Designing a minibinder against a bacterial alpha/beta hydrolase family protein

Target, an alpha/beta hydrolase family protein: MAETRQVLFIQGGGAGAHDEWDDKLSDGLRRELGDGYEVRYPRMPDEADPSYARWSAAIRREMAALDDGDVVVGHSVGATILVNALAERPPEPELGAIVLVAAPFVGAGGWPGDEFELPDDLGARLPQGVPVHVFHGLRDETAPPSHADLYARAIPQAQLHLLPGRDHQLNNDLTEVAKTIVREDRGSVTQE

Starting binder: VSSRAMIKLLSFVDYLTKEPGVSPLLKRAAVEAMRNGMRMTDAQVDRFIELMDEVDGNLGDEEIDRIAEYAEEGDFDGVLEILQEFKDRL

This is the structural model for those sequences.
Amino acid sequence: MAETRQVLFIQGGGAGAHDEWDDKLSDGLRRELGDGYEVRYPRMPDEADPSYARWSAAIRREMAALDDGDVVVGHSVGATILVNALAERPPEPELGAIVLVAAPFVGAGGWPGDEFELPDDLGARLPQGVPVHVFHGLRDETAPPSHADLYARAIPQAQLHLLPGRDHQLNNDLTEVAKTIVREDRGSVTQE
Amino acid sequence: VSSRAMIKLLSFVDYLTKEPGVSPLLKRAAVEAMRNGMRMTDAQVDRFIELMDEVDGNLGDEEIDRIAEYAEEGDFDGVLEILQEFKDRL
Repeated sequence: MAETRQVLFIQGGGAGAHDEWDDKLSDGLRRELGDGYEVRYPRMPDEADPSYARWSAAIRREMAALDDGDVVVGHSVGATILVNALAERPPEPELGAIVLVAAPFVGAGGWPGDEFELPDDLGARLPQGVPVHVFHGLRDETAPPSHADLYARAIPQAQLHLLPGRDHQLNNDLTEVAKTIVREDRGSVTQE
Repeated sequence: VSSRAMIKLLSFVDYLTKEPGVSPLLKRAAVEAMRNGMRMTDAQVDRFIELMDEVDGNLGDEEIDRIAEYAEEGDFDGVLEILQEFKDRL
């Protein structure tokens, strides 16, 4: 039985996000990762009106089906909810990496806090020893690129990837994300 | 405005800007709404989304220009009034 690394991809919000817009991201990621990876792309509830309670519960159910070393990726509001859910309570499997793409920051300096508010000590609450990567397009007109800097300050261990010429969808090109996932996967395989 | 209203507005603006056939002027109006979302009330955000969805791209250049002018001035009740009047004519 061939070894397969799972990559859980959490959609952004909006009518058509799952079936018309972000399916291009998940399909592209699958293509770039190639053999040895399985991209899981679950449907989030009420995608036009995301709620933290319903989305975080769905995300936790999906993470419970992962194995140690598997990767989680969130796009836009999916990233914001994903990282907040991880900070609130770590999943049972030990994740191989956490990837946030074009994520709005809810908290000081970003959007007003409440239902989706990120904790002040976000980096300290995330699973320790798990690499965190923040990707953001510099031409993003809906989630301001300045929010990526807020994530970098809130998660001191994160590596920040600011991509020139890319919009909120990274121009439907997740090549850099795929390369990062593969690098982290190879880097986690140590002979001791 | 609440973070949920901001997230809902982001979700709607993302949908609108990706929909085929959306005029550049309407896309600009949607982006301006996103920029001003933190100044809106939750009720104004909800009503904006509802009205924009109901007019379904039927707005003309005059309505779009008027909406943009009101949005720049921070008169979001004015934006909603224009949208409501247009909907009532459909």

All structures and binding effects described here are predicted by computation, and none is measured in an experiment.

1. What does L10F, in the binder's first helix, do to the starting design? The modelled interface improves, and this variant becomes the incumbent, the design on which the next step builds. Leucine touches target W111 and T142; phenylalanine keeps both and also reaches V77, A143 and H168. The larger ring probably fills this pocket more completely, outweighing losses elsewhere that include the salt bridge from binder R4 to target E115.

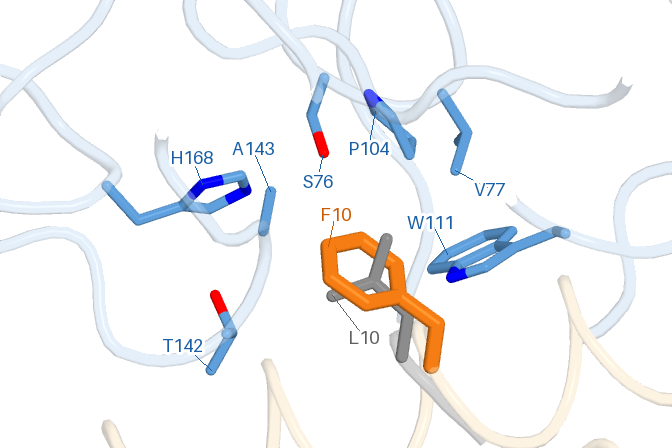
L10F is shown with the old side chain in gray, the new one in orange, and target residues including V77, W111, T142, A143 and H168 in blue. Throughout, dashed lines are the polar contacts of just the one model drawn; the discussion ignores those that don't recur across predictions.

2. What happens when F10Y adds a hydroxyl to that ring? The predicted effect is strongly negative, so F10 stays. The variant cannot be placed reliably on the target, leaving no new contacts to inspect. A plausible inference is that the space among target V77, W111, A143 and H168 suits a ring with a nonpolar tip.

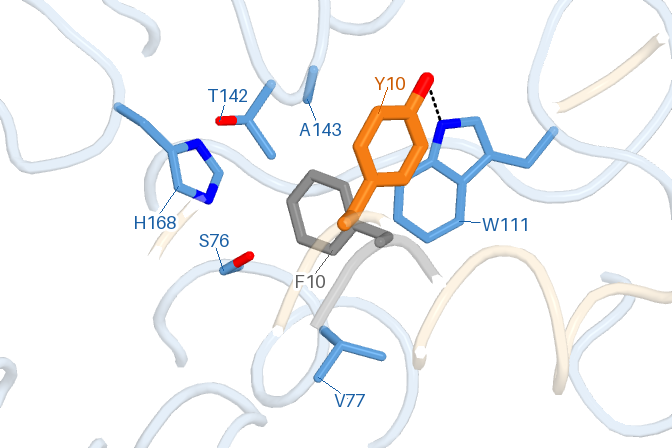
F10Y is shown among target S76, V77, W111, T142, A143 and H168.

3. How does the design respond to A33V, in its second helix? The predicted effect is positive, and V33 is carried forward. Neither alanine nor valine makes lasting contact with the target, so direct contacts do not explain the gain. Elsewhere, binder R4 recovers its salt bridge to target E115 and its contact with F116, while binder S3 gains a hydrogen bond to the target's F116 backbone. Valine may subtly adjust how the helices sit.

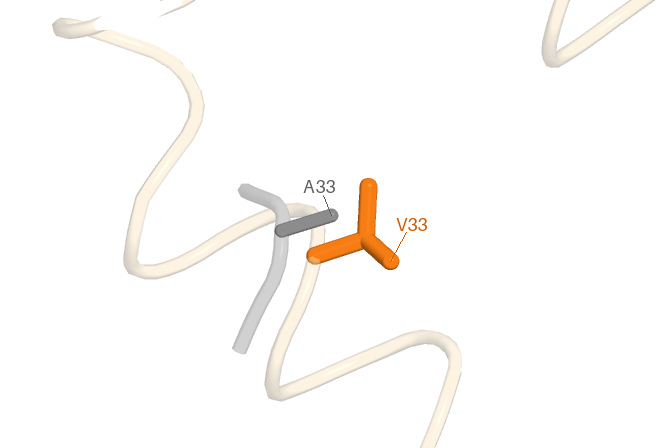
A33V is shown with no target residue near enough to draw.

4. What follows from F10W, which gives the binder a double ring at this position? The modelled interface deteriorates sharply, and the incumbent is kept. Its phenylalanine lies against target V77, P104, W111, T142, A143 and H168, whereas the tryptophan variant yields no dependable binding arrangement. The indole is probably too bulky or the wrong shape for the pocket.

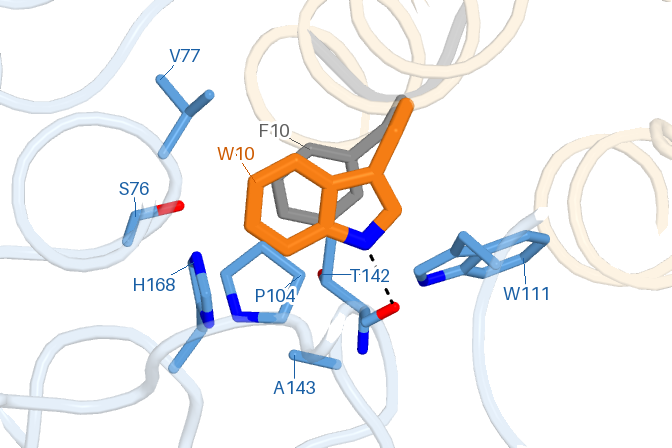
F10W is shown with target residues including V77, P104, W111 and H168.

5. How does K18Y/M34L, with one edit in each of these two helices, fare? The modelled interface improves, and both edits enter the incumbent. Binder Y18 rests against target W21 and Q169 as lysine does, but lacks its hydrogen bond to Q169. Binder L34 keeps methionine's contact with target T142. Meanwhile binder D14 gains hydrogen bonds to target T142 and H168, and binder F10 loses touch with target V77. The new bonds may contribute, but neither edit can be credited alone.

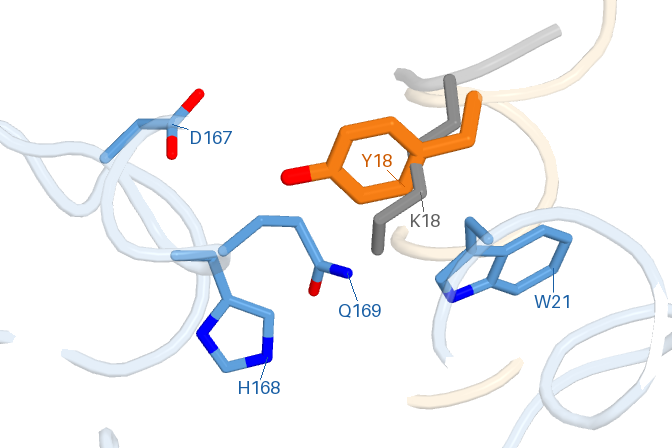
K18Y is shown beside target W21, D167, H168 and Q169.

6. What is the effect of D14N/M38P? The prediction is about unchanged, and neither edit is adopted. Binder N14 retains a hydrogen bond to target T142 but loses the one to H168. Binder P38 still touches target P112 but gives up methionine's contact with W111. These two lost contacts appear dispensable, at least in this combination.

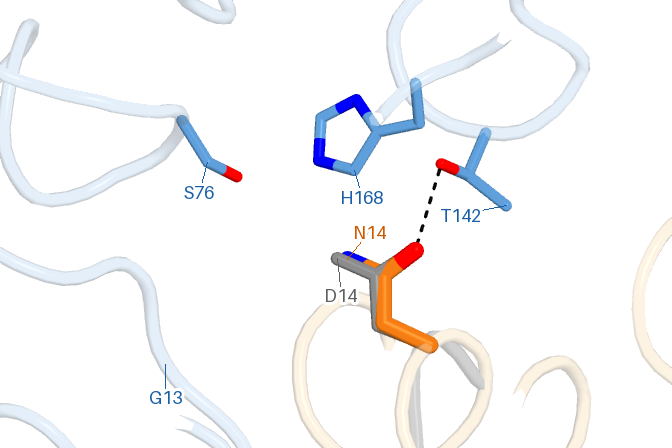
D14N is shown near target G13, S76, T142 and H168.

7. What does F10Y do now that the binder carries V33, Y18 and L34? Its predicted effect is again strongly negative, and phenylalanine remains. Tyrosine keeps the ring's contacts with target P104, W111, T142, A143 and H168, and adds hydrogen bonds to S76 and H168. At target W21, a contact from binder P20 replaces one from binder Y15. The contacts alone do not explain so large a loss; burying the hydroxyl may cost more than its hydrogen bonds repay.

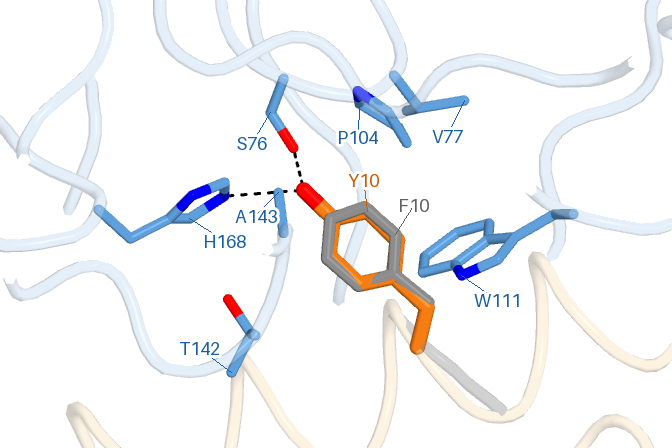
F10Y is shown with target residues including S76, P104, W111 and H168.

8. How does S11Y/T17V, within the first helix, compare with the incumbent? The modelled interface deteriorates, so the pair is dropped. Binder S11 touches only target G13. Tyrosine lies against target G13, G14 and V77, and hydrogen-bonds to S76 and the backbones of G13 and V77. Binder position 17 only grazes the target before and after. Binder S3 swaps its bonds to the target backbone at E115 and F116 for ones at P112 and D114, suggesting that the added bulk shifts the helix.

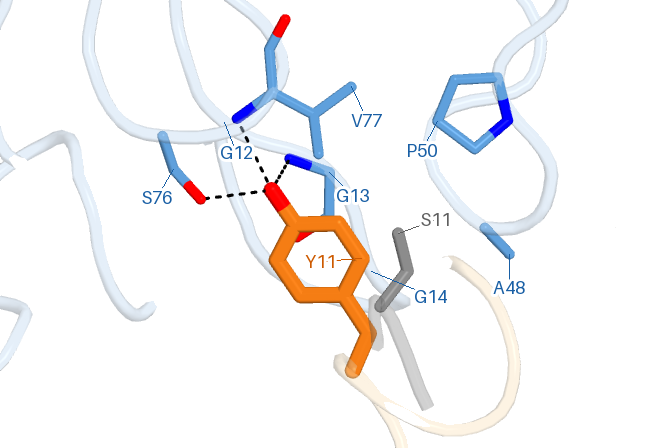
S11Y is shown with target residues including G13, G14, S76 and V77.

9. What comes of introducing two serines through K8S/L34S? A large negative effect is predicted, and the incumbent stands. In the incumbent, binder K8 lies against target D49 and binder L34 against target T142; the variant has no trustworthy placement. Losing a positive charge near aspartate, losing nonpolar packing or weakening the helices could each contribute, and this step cannot separate them.

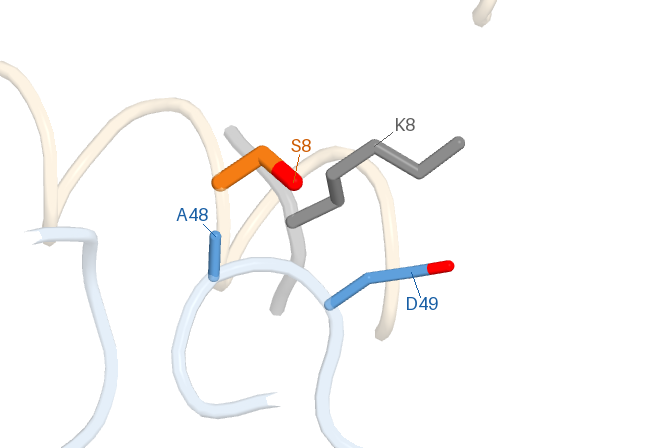
K8S is shown beside target A48 and D49.

10. What does S2H/S11W do to the complex? The modelled interface deteriorates greatly, and both edits are discarded. Binder position 2 only brushes target D114 with either side chain. Binder W11 extends serine's contact with target G13 to G14, A48, P50 and V77, but binder S3 and R4 both lose contact with target F116. As in step 8, a large residue at position 11 may gain neighbours at the price of displacing the start of the helix.

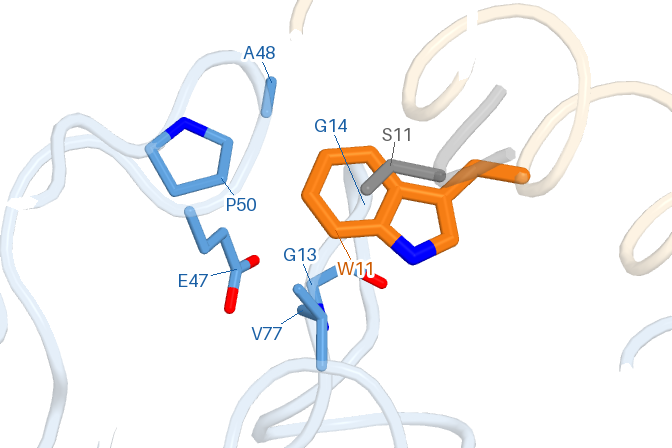
S11W is shown with target residues including G13, G14, A48, P50 and V77.

11. How does the binder respond to F10D/D14H? The predicted effect is strongly negative, leaving the incumbent in place. Of phenylalanine's target partners, binder D10 retains only W111. Binder H14 hydrogen-bonds to target W21 and Q169 instead of T142 and H168, though it still touches H168. A short, charged side chain in a largely nonpolar pocket is a likely cause, but the histidine's share is unknown.

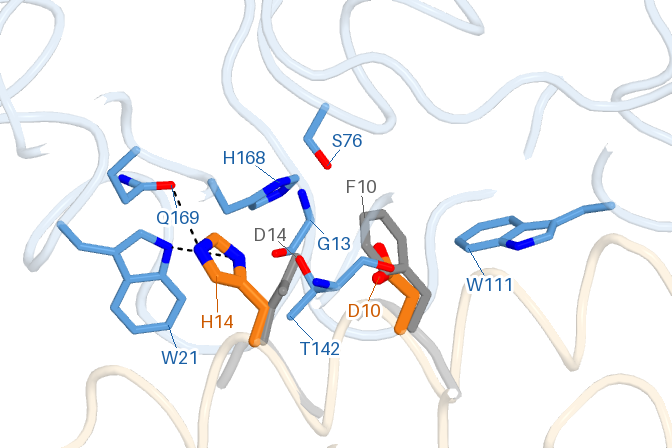
F10D/D14H is shown with target residues including W21, W111, T142, H168 and Q169.

12. What results from D14N/L34D? The modelled interface deteriorates severely, and neither edit is kept. Binder N14 lacks aspartate's hydrogen bonds to target T142 and H168, and binder D34 scarcely reaches T142, where leucine sits. Binder S3 and R4 also lose interactions with target F116. Because D14N is tolerated alongside M38P in step 6, suspicion falls on the charge at position 34, although L34D is not tested alone.

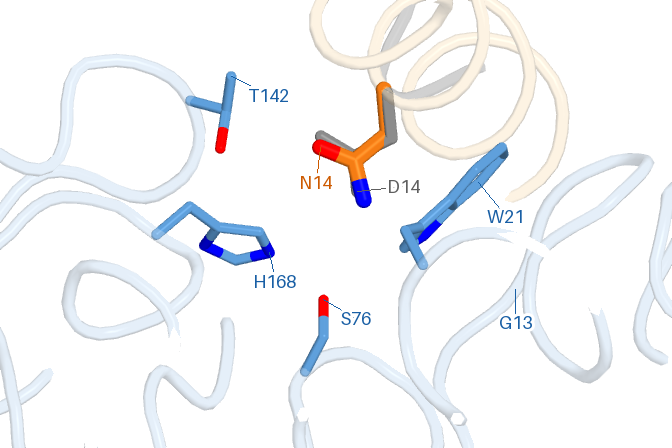
D14N is shown among target G13, W21, S76, T142 and H168.

13. How does M6G/V31N fare? Its predicted effect is heavily negative, so the incumbent is retained. Binder M6 ordinarily rests on target W111 and binder V31 on target E141, but no reliable complex emerges for the variant. Glycine removes a side chain and tends to loosen helices, while asparagine makes a nonpolar position polar. Either change could be responsible.

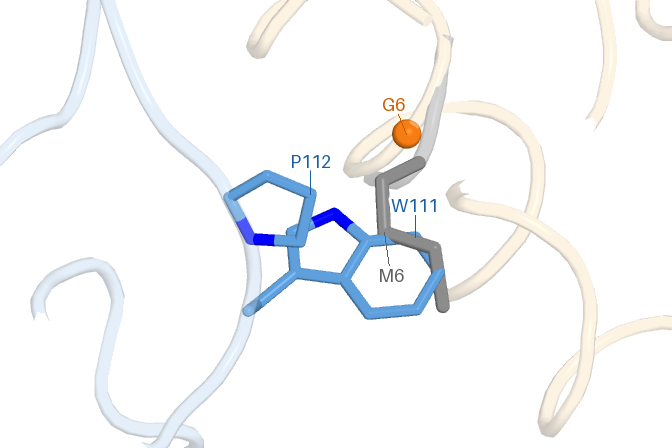
M6G is shown next to target W111 and P112.

14. What happens with two adjacent lysines, Y18K/E19K? The predicted effect is roughly neutral, and the incumbent keeps Y18 and E19. Binder K18 touches target W21 and Q169, as tyrosine does, and restores the hydrogen bond to Q169. E19K removes a negative charge near target E20, leaving a lysine that just skims W21. These apparent gains may be offset as binder D14 loses its bond to target H168 and binder Y15 its contact with target W21.

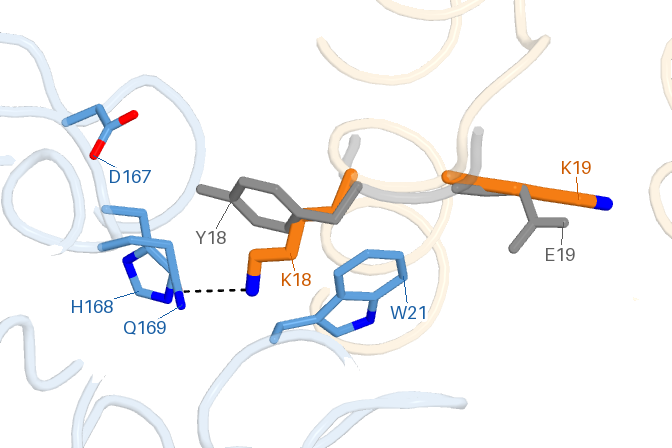
Y18K/E19K is shown with target W21, D167, H168 and Q169.

15. What does G60S, in a binder loop, do? The modelled interface stays about the same, and the edit is not carried forward. Neither glycine nor serine has a persistent target contact here, which is consistent with the lack of effect.

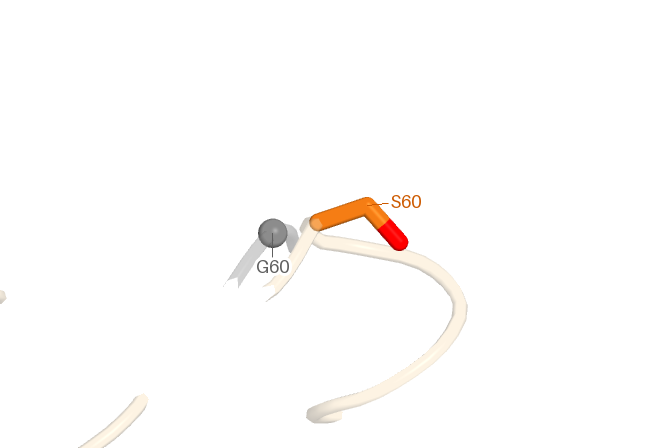
G60S is shown with no target residue within drawing distance.

16. How does S2Y/M6W compare with the incumbent? The predicted effect is strongly negative, and both edits are rejected. Binder S2 only grazes target D114, while binder M6 lies against target W111. The variant cannot be positioned with confidence, so its contacts are unknown. A rigid indole may not fit where flexible methionine does, but the tyrosine could also matter.

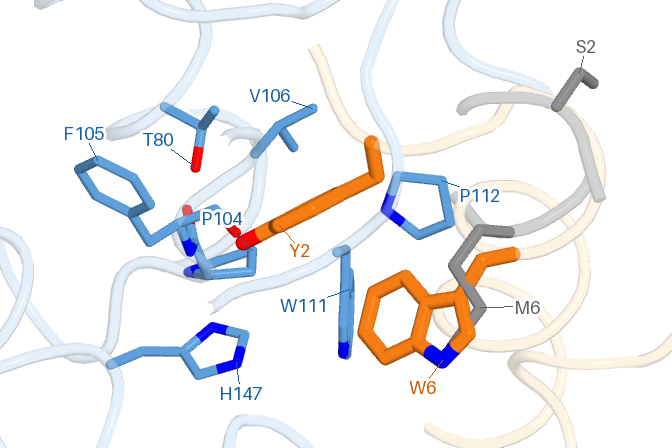
S2Y/M6W is laid onto the incumbent's pose, with target residues including P104, V106, W111 and P112.

The best design overall is the incumbent from step 5, carrying L10F/K18Y/A33V/M34L. Its modelled interface improves greatly on the start and is predicted with confidence.

Its sequence is: VSSRAMIKLFSFVDYLTYEPGVSPLLKRAAVEVLRNGMRMTDAQVDRFIELMDEVDGNLGDEEIDRIAEYAEEGDFDGVLEILQEFKDRL

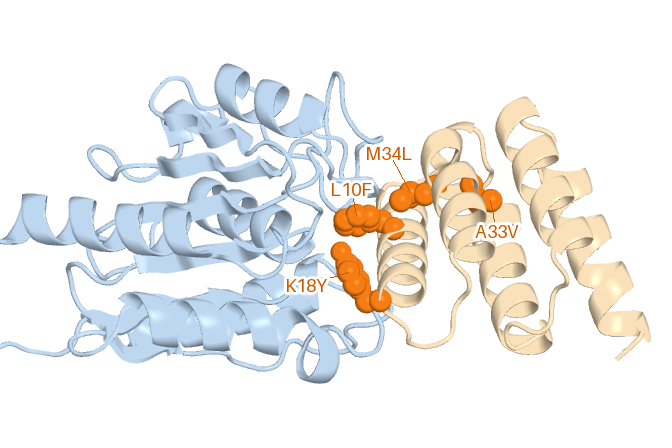
The whole final complex is shown with the target in pale blue, the binder in pale orange, and side chains that differ from the start as orange spheres.

The predictions favor a binder whose first helix carries most of the interface. The clearest preference is for phenylalanine at position 10, against target P104, W111, T142, A143 and H168. Leucine does less well there, and tyrosine and tryptophan far worse. Nearby, the nonpolar binder residues M6, I7 and M38 cover target W111, with I7 also reaching target P50, V77 and F116.

Polar contacts flank this core. Binder S3 hydrogen-bonds to the target loop from D114 to F116, and binder R4 forms salt bridges with target D49 and E115. On the other side, binder D14 bonds to target T142 and H168, although asparagine is tolerated in one pairing. Binder Y15 and Y18 meet target W21, and lysine can also serve at 18. In the second helix, the predictions favor valine at 33, away from the target, and appear to favor nonpolar side chains at 31 and 34, facing target E141 and T142.

Paired edits give less certain warnings against charge at binder position 10, bulky rings at 11, glycine or tryptophan at 6, and serine or aspartate at 34. Extra contacts alone do not ensure better predicted binding, especially when they bury a polar group or disturb the hold of binder S3 and R4 on the target.